The binder covers a target surface formed by a short helix, the strands and loops beside it, and a helix near the N-terminus. The target is the reductase component of bacterial p-hydroxyphenylacetate 3-hydroxylase, and the binder is a helical minibinder of 74 residues. All structures and outcomes here come from computation, not measurement.

Target sequence: MTHAPRTVDAAAFREAMARFASGVTVVTARSARDGRLAGFTASAFSSLSLDPPLVLVCLDRRADSYRVFSEAEAMAVSVLAHGQHDLALHFASKGIDKFSGRALERGEATGLPLIPGALAHIECAMHDRLEGGDHVILVGRVLRAAVGEGEPLVHYNRAFGRFVRG

Starting binder, the first running best: SSWLDDVADQAIDYYERELEEDPDDDFLQEALEALREYRDASPDEKEEYKNPEDNEDFYSALFNAIMGENQFLN

Co-folded model of the target and the binder:
Amino acid sequence: MTHAPRTVDAAAFREAMARFASGVTVVTARSARDGRLAGFTASAFSSLSLDPPLVLVCLDRRADSYRVFSEAEAMAVSVLAHGQHDLALHFASKGIDKFSGRALERGEATGLPLIPGALAHIECAMHDRLEGGDHVILVGRVLRAAVGEGEPLVHYNRAFGRFVRG
Amino acid sequence: SSWLDDVADQAIDYYERELEEDPDDDFLQEALEALREYRDASPDEKEEYKNPEDNEDFYSALFNAIMGENQFLN
């Protein structure tokens, strides 16, 4: 005899998750198959391990970028600074050319696009891909980590904001 | 005529649909009002919206709509 698992109300779940303040990242990769670039905006980013040095980011399996990330051998994460709201919006959008006409840096370890002026750049070899329901968990083994200056772009309760020391 | 115009129109459609299901939600009402103010603005006024630090509520409303439309759970 089995019981169906209880399912939380979707609105309640989203509201609870909105209470977890986060930074905002842009994640980029290149298909090993055809060389196409992809990128997406993510707040579901976390450190995972120090030894080995691992990070994770969650990607919707329905995203336009999913194929490229499923074929990629590397990924790069840019932690956005306050004032980069338009880049967060741009890389979250569908159906646009995210890379043409945009002056991006190239990662020293991966050659992948990096957001200039970001607070941090984290370049990874793709370490693993784990199923997470309607998302994939992309686990990266960190090859290079660099920091910049500025204040974070914060996302909290459906709004952009900044960090204020209290 | 700009990318912001296109995203704002999509966001307005999103909020109008959400408000049909939850008409008294203050966040949805405020977001829709901000986007309509942009839509009705003159070209010179719209140019000022391109500075995100001066227009944080507008960019927040756009981003929330995109995240809802694209079903990003973050």

Q: Binder Asp6, in helix 1, has no lasting target contact, while Leu62, in helix 4, rests on target Leu89. How does D6R/L62A compare with the running best in predicted affinity?

A: It is predicted to outperform it, and is carried forward. Ala62 still meets target Leu89, now joined by binder Val7, while Arg6 only grazes target Gly95 and Ile96. A smaller residue 62 may let the helices settle around Leu89, but neither mutation is tested alone.

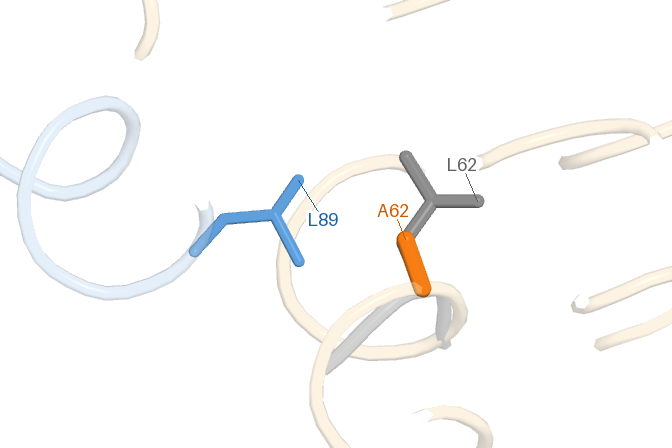
L62A beside target Leu89, with the old side chain gray, the new one orange and the target blue. The close-ups each come from a single predicted structure, whose polar contacts are dashed; a bond that most other predictions lack is treated as absent in the text.

Q: Binder Arg6 grazes the target, Val7 touches target Leu89, and Phe72, in helix 5, has no regular partner. Is R6D/V7I/F72Y expected to improve, impair or maintain binding?

A: It is predicted to improve binding and becomes the running best. Asp6 is free of the target, Ile7 stays on Leu89, and Tyr72 reaches target Met17 and Ala18. Binder Asn70 gains a hydrogen bond to target Asp60. Fuller packing at position 7 and a better-seated helix 5 could both contribute.

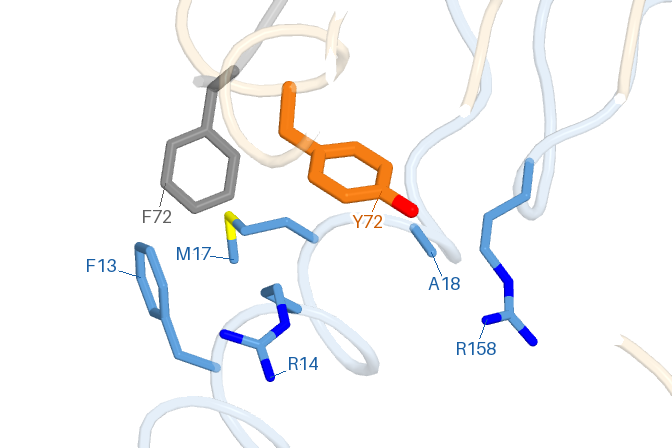
F72Y with target Phe13, Arg14, Met17 and Ala18.

Q: Binder Glu56, in helix 4, hydrogen-bonds to target His82 and His85 and lies against Phe160. How does E56H alter recognition of the target?

A: Predicted recognition worsens, so Glu56 stays. His56 merely brushes those residues and loses the hydrogen bonds. A long side chain ending in a carboxylate probably suits these histidines better than another imidazole does.

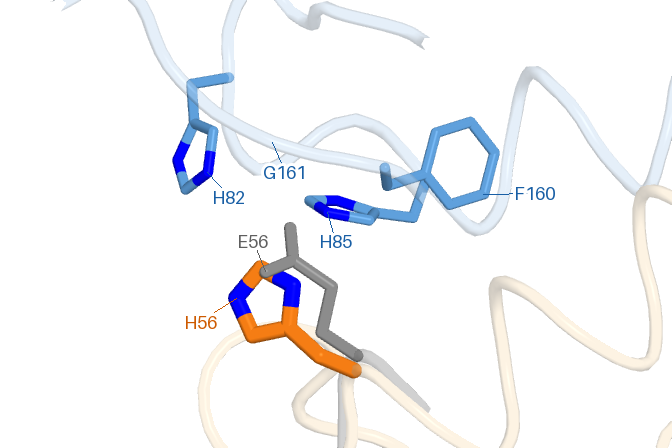
E56H with target His82, His85 and Phe160.

Q: Binder Leu73, in helix 5, nestles against target Phe13 and His135, and its backbone hydrogen-bonds to His135. What's the likely effect of L73M?

A: A loss in binding is predicted, and the mutation is dropped. Met73 only skims target Ser43, Ala44 and His135. Its flexible, unbranched chain seems to seat this end of the binder less well than leucine.

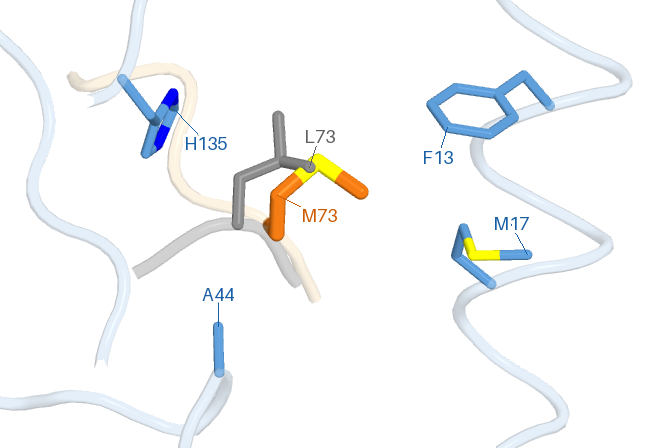
L73M with target Phe13, Ala44 and His135.

Q: L73I puts an isomer in place of the same leucine, beside target Phe13 and His135. Is the binder expected to attach better?

A: No, it is predicted to attach less well, and Leu73 remains. Ile73 touches target Phe13 and Met17 but loses His135, hydrogen bond included. Together with the methionine result, this suggests that shape matters here beyond hydrophobicity.

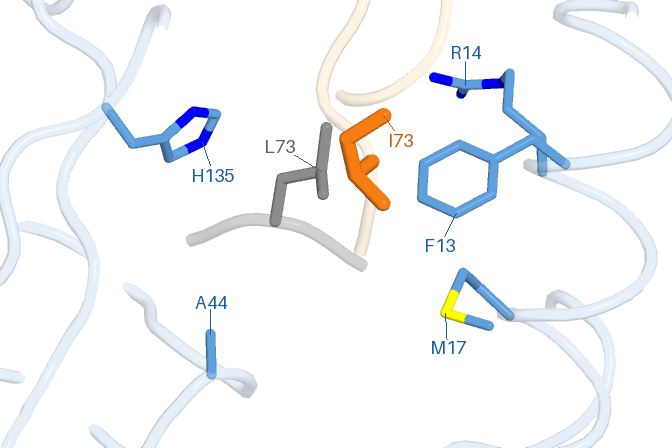
L73I with target Phe13, Met17 and His135.

Q: Binder Ile7 touches target Leu89; in helix 4, Asn64 meets target Arg158 and Ile66 covers target Leu89 and Ala92. How does I7L/N64F/I66T compare with the running best?

A: Its predicted affinity falls far short, and it is discarded. Leu7 and Phe64 keep the same partners, but Thr66 retains only Ala92. A smaller, polar residue may leave Leu89 poorly covered, though the other mutations could share the blame.

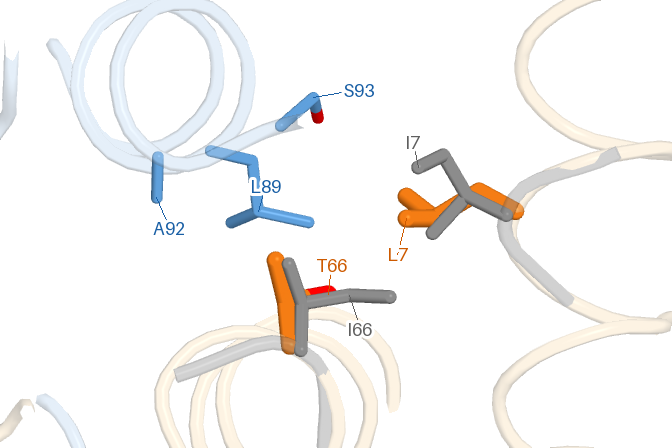
I66T and I7L with target Leu89, Ala92 and Ser93.

Q: Binder Glu53, in a loop, touches target His82 and Gly83. Phe63, in helix 4, fills a pocket of target Thr41, Ala88, Leu89, Ala92, His155 and Phe160. Is E53D/F63M expected to improve, impair or maintain binding?

A: It is predicted to impair binding and is not kept. Asp53 hydrogen-bonds to His82 and forms a salt bridge with target Arg162, but Met63 misses Thr41 and His155. Losing the ring plausibly outweighs the new polar contacts, although the mutations are not separated.

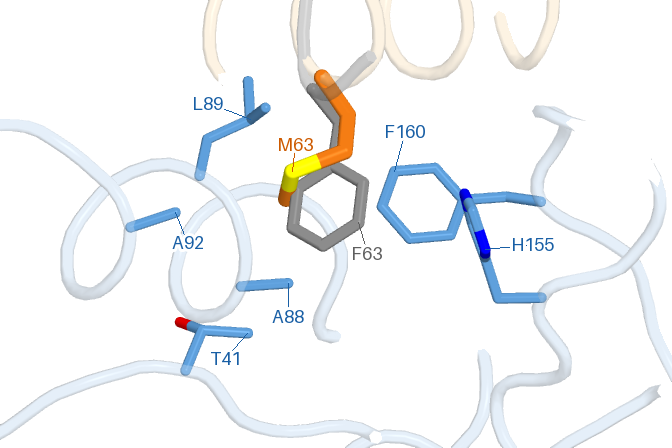
F63M with target Thr41, Leu89, His155 and Phe160.

Q: Binder Tyr72 lies against target Met17 and Ala18. How does Y72F alter recognition?

A: Modelled recognition worsens, so tyrosine stays. Phe72 shifts to target Phe13 and Arg14, and binder Asn70 loses its hydrogen bonds to target Asp60 and His135. This reversal isolates a benefit of the earlier F72Y mutation. The hydroxyl may help position helix 5, though it shows no hydrogen bond to the target itself.

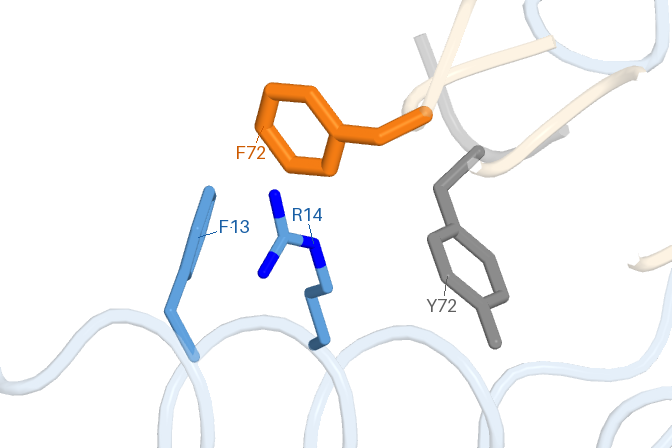
Y72F with target Phe13 and Arg14, the old binder laid onto the new pose.

Q: Binder Phe63 occupies the pocket that includes target Thr41, Leu89, His155 and Phe160. What's the likely effect of F63Y?

A: A gain in binding is predicted, and this becomes the running best. Tyr63 keeps all the pocket contacts, and binder Asn74 adds one with target Ala42. A hydroxyl might suit the polar Thr41 and His155, but the contacts do not clearly explain the gain.

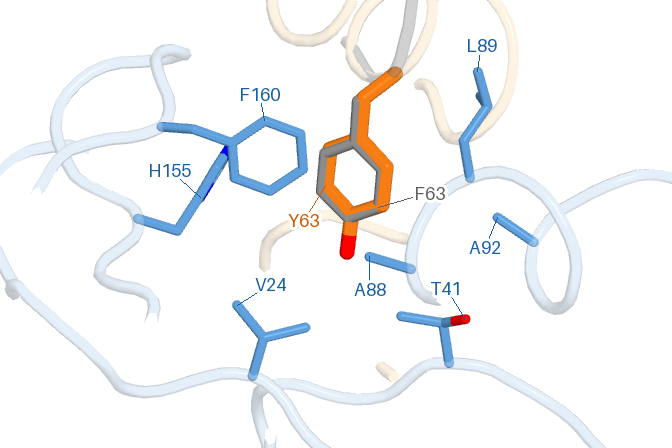
F63Y with target Val24, Thr41, Leu89, His155 and Phe160.

Q: Binder Ala62 touches target Leu89, and Leu73 sits against target Phe13 and His135. After A62R/L73V, is the binder predicted to attach better?

A: No, it is expected to attach far less well, and both mutations are dropped. Arg62 meets Leu89, but binder Trp3 and Ile7 lose it, as if the long side chain crowds out helix 1. Val73 gives up Phe13 and the backbone hydrogen bond. Either change could be costly.

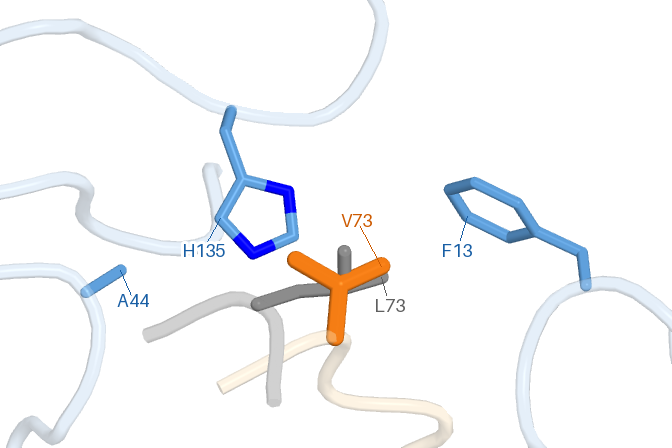
L73V with target Phe13, Ala44 and His135.

Q: Binder Ile66 covers target Leu89 and Ala92. How does I66R compare with the running best in computed affinity?

A: It is predicted to fall far short, so Ile66 stays. Arg66 keeps those partners and even hydrogen-bonds to target Ser93, but binder Met67 slips off Ala92. This nonpolar patch probably accommodates a long, charged side chain poorly, and an extra hydrogen bond need not compensate.

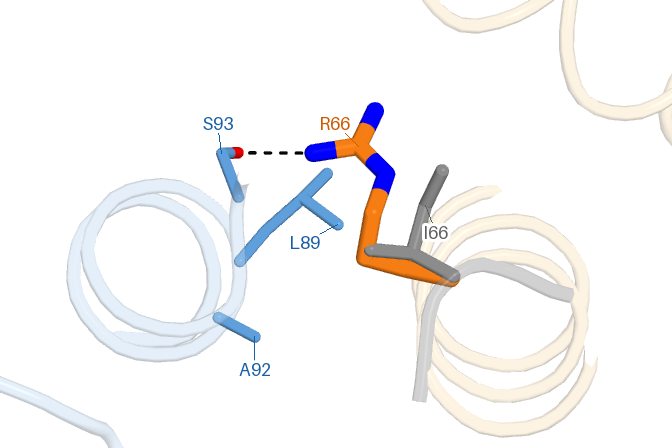
I66R with target Leu89, Ala92 and Ser93.

Q: Binder Tyr59, in helix 4, lies across target His85, Asp86, Leu89 and Phe160. Tyr63 fills the pocket, and Asn70 bonds to target Asp60 and His135. Is Y59F/Y63V/N70E predicted to improve, impair or maintain binding?

A: It is expected to impair binding greatly and is set aside. Phe59 keeps its partners, but Val63 reaches only Leu89 and Phe160. Glu70 trades the hydrogen bonds for a salt bridge with target Lys94. An underfilled pocket and an acid unsuited to Asp60 are both plausible causes.

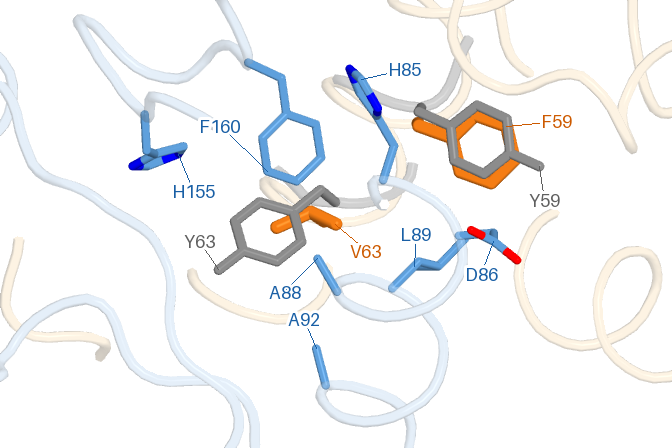
Y63V and Y59F with target His85, Asp86, Leu89, His155 and Phe160.

Q: Binder Asn70, in helix 5, links target Asp60 and His135 through hydrogen bonds. How does N70Y alter recognition?

A: Computed recognition worsens, and Asn70 is retained. Tyr70 bonds to target Arg62 instead and leans on His135, while binder Asn74 loses target Phe40 and Ala42. The ring probably disturbs a polar network that a compact amide fits.

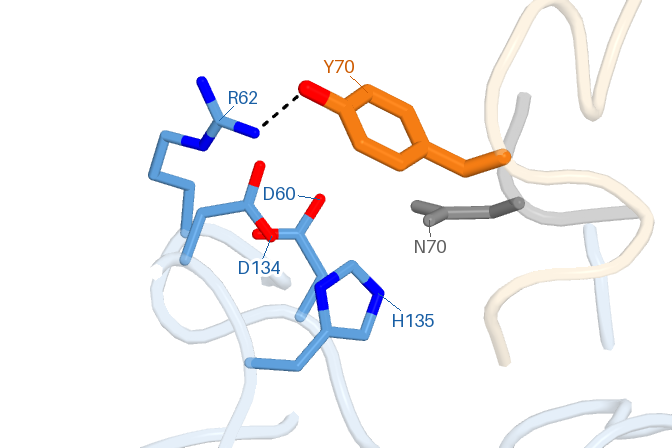
N70Y with target Asp60, Arg62 and His135.

Q: Binder Glu53 rests on target His82 and Gly83, and Tyr63 spans the pocket from target Thr41 to Phe160. What's the likely effect of E53N/Y63V?

A: A large loss in binding is expected, so neither mutation is kept. Asn53 makes only glancing contact, and Val63 again reaches just target Leu89 and Phe160. Both trials containing Y63V fare very poorly, which points to the vacated pocket without isolating it.

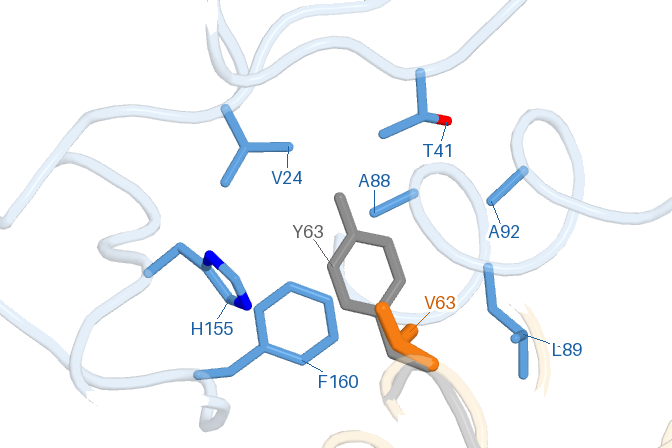
Y63V with target Thr41, Leu89, His155 and Phe160.

Q: Binder Tyr72 rests on Met17 and Ala18 in the target's N-terminal helix. After Y72A, is the binder expected to attach better?

A: No, predicted attachment is far weaker, and Tyr72 stays. Ala72 has no lasting contact, and binder Asn70 loses its bond to target Asp60. With phenylalanine also falling behind, both ring and hydroxyl appear to help seat helix 5.

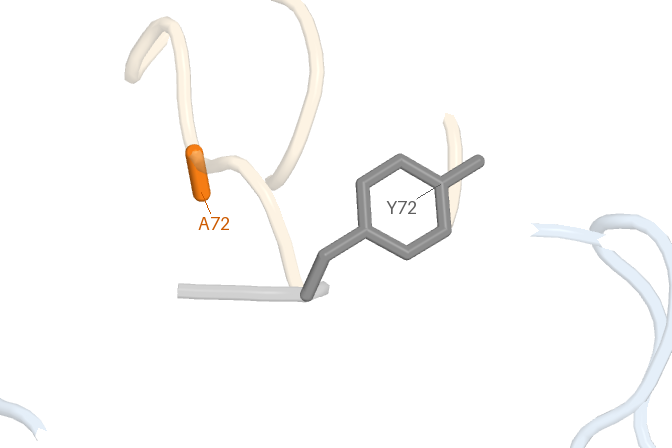
Y72A, the old binder laid onto the new pose, with no target residue near enough to draw.

Q: Binder Glu53 touches target His82 and Gly83, and Tyr72 meets target Met17 and Ala18. The terminal Asn74 lies on target Phe40 and Ala42 and hydrogen-bonds to Ser43, Ala44, Asp60 and His135. How does E53L/Y72R/N74H compare with the running best?

A: It falls short in predicted affinity and is dropped. Leu53 keeps only Gly83, and His74 disengages. Arg72 bonds through its backbone to target Arg14 but sits against the likewise positive target Arg62. Repulsion and the lost terminal network may both count.

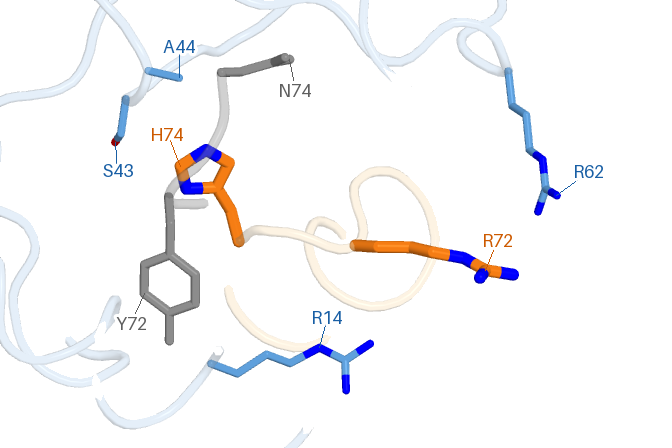
N74H and Y72R with target Arg14, Ser43, Ala44 and Arg62, the old binder laid onto the new pose.

Q: Binder Ser60, in helix 4, touches target Ala159 and hydrogen-bonds to the Phe160 backbone; Ile66 covers target Leu89 and Ala92. Is S60M/I66H expected to improve, impair or maintain binding?

A: It is predicted to impair binding severely and is discarded. Met60 lies on target Arg158 and Ala159 without that hydrogen bond, and His66 swaps Ala92 for target Ser93. Binder Glu56 and Tyr59 also lose contacts, suggesting that one or both mutations unseat helix 4.

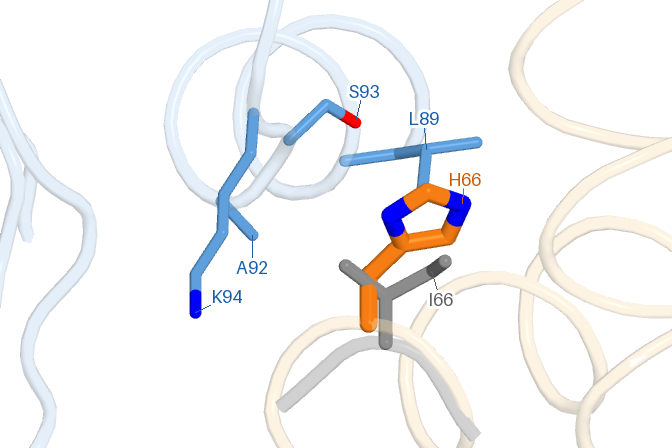
I66H with target Leu89, Ala92, Ser93 and Lys94.

Q: Binder Tyr59 spans target His85, Asp86, Leu89 and Phe160, Ser60 bonds to that phenylalanine's backbone, and Asn64 brushes target Arg158. How does Y59L/S60G/N64V alter recognition?

A: Predicted recognition worsens sharply, and the running best stands. Val64 rests on Arg158, but Leu59 loses Asp86 and Gly60 loses the hydrogen bond. Glycine may also loosen the helix, though the individual effects cannot be separated.

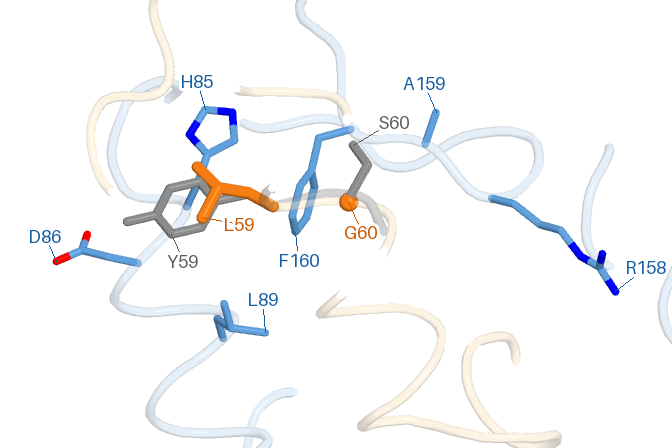
Y59L and S60G with target His85, Asp86, Leu89 and Phe160.

The overall best design carries V7I/L62A/F63Y/F72Y and is predicted to bind far better than the start, with a confidently modelled interface.

Final sequence: SSWLDDIADQAIDYYERELEEDPDDDFLQEALEALREYRDASPDEKEEYKNPEDNEDFYSAAYNAIMGENQYLN

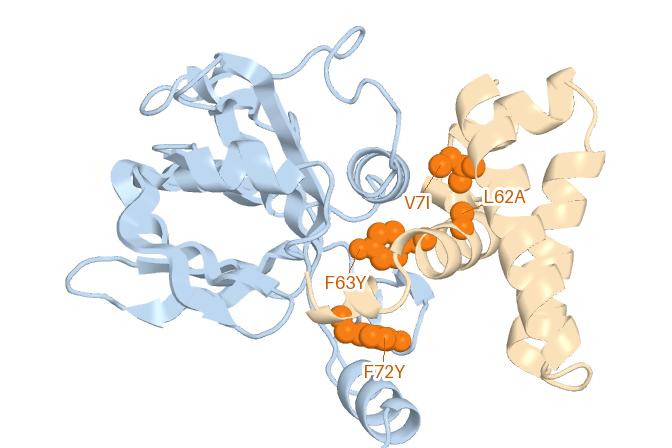
The final complex, with the target pale blue, the binder pale orange and side chains that differ from the start as orange spheres.

The predictions favor an interface carried by binder helices 4 and 5. Helix 4 does best with an aromatic residue at 63, preferably tyrosine, in the pocket beside target His155 and Phe160, and with nonpolar Ile66 over target Leu89 and Ala92. Binder Trp3, Ile7, Tyr59 and a small Ala62 surround that leucine, although their individual contributions are not isolated. Binder Glu56 supplies hydrogen bonds to the target's histidines, and Ser60 to its backbone.

At the binder's C-terminal end, the predictions favor a compact amide at 70, tyrosine at 72, leucine's particular shape at 73 and probably asparagine at 74. They disfavor histidine at 56, arginine at 66, a bulky ring at 70 and trimming Tyr72. Combined mutations also warn against losing the ring at 63, placing polar residues at 66 or arginine at 62 or 72, and giving up the hydroxyl at 60.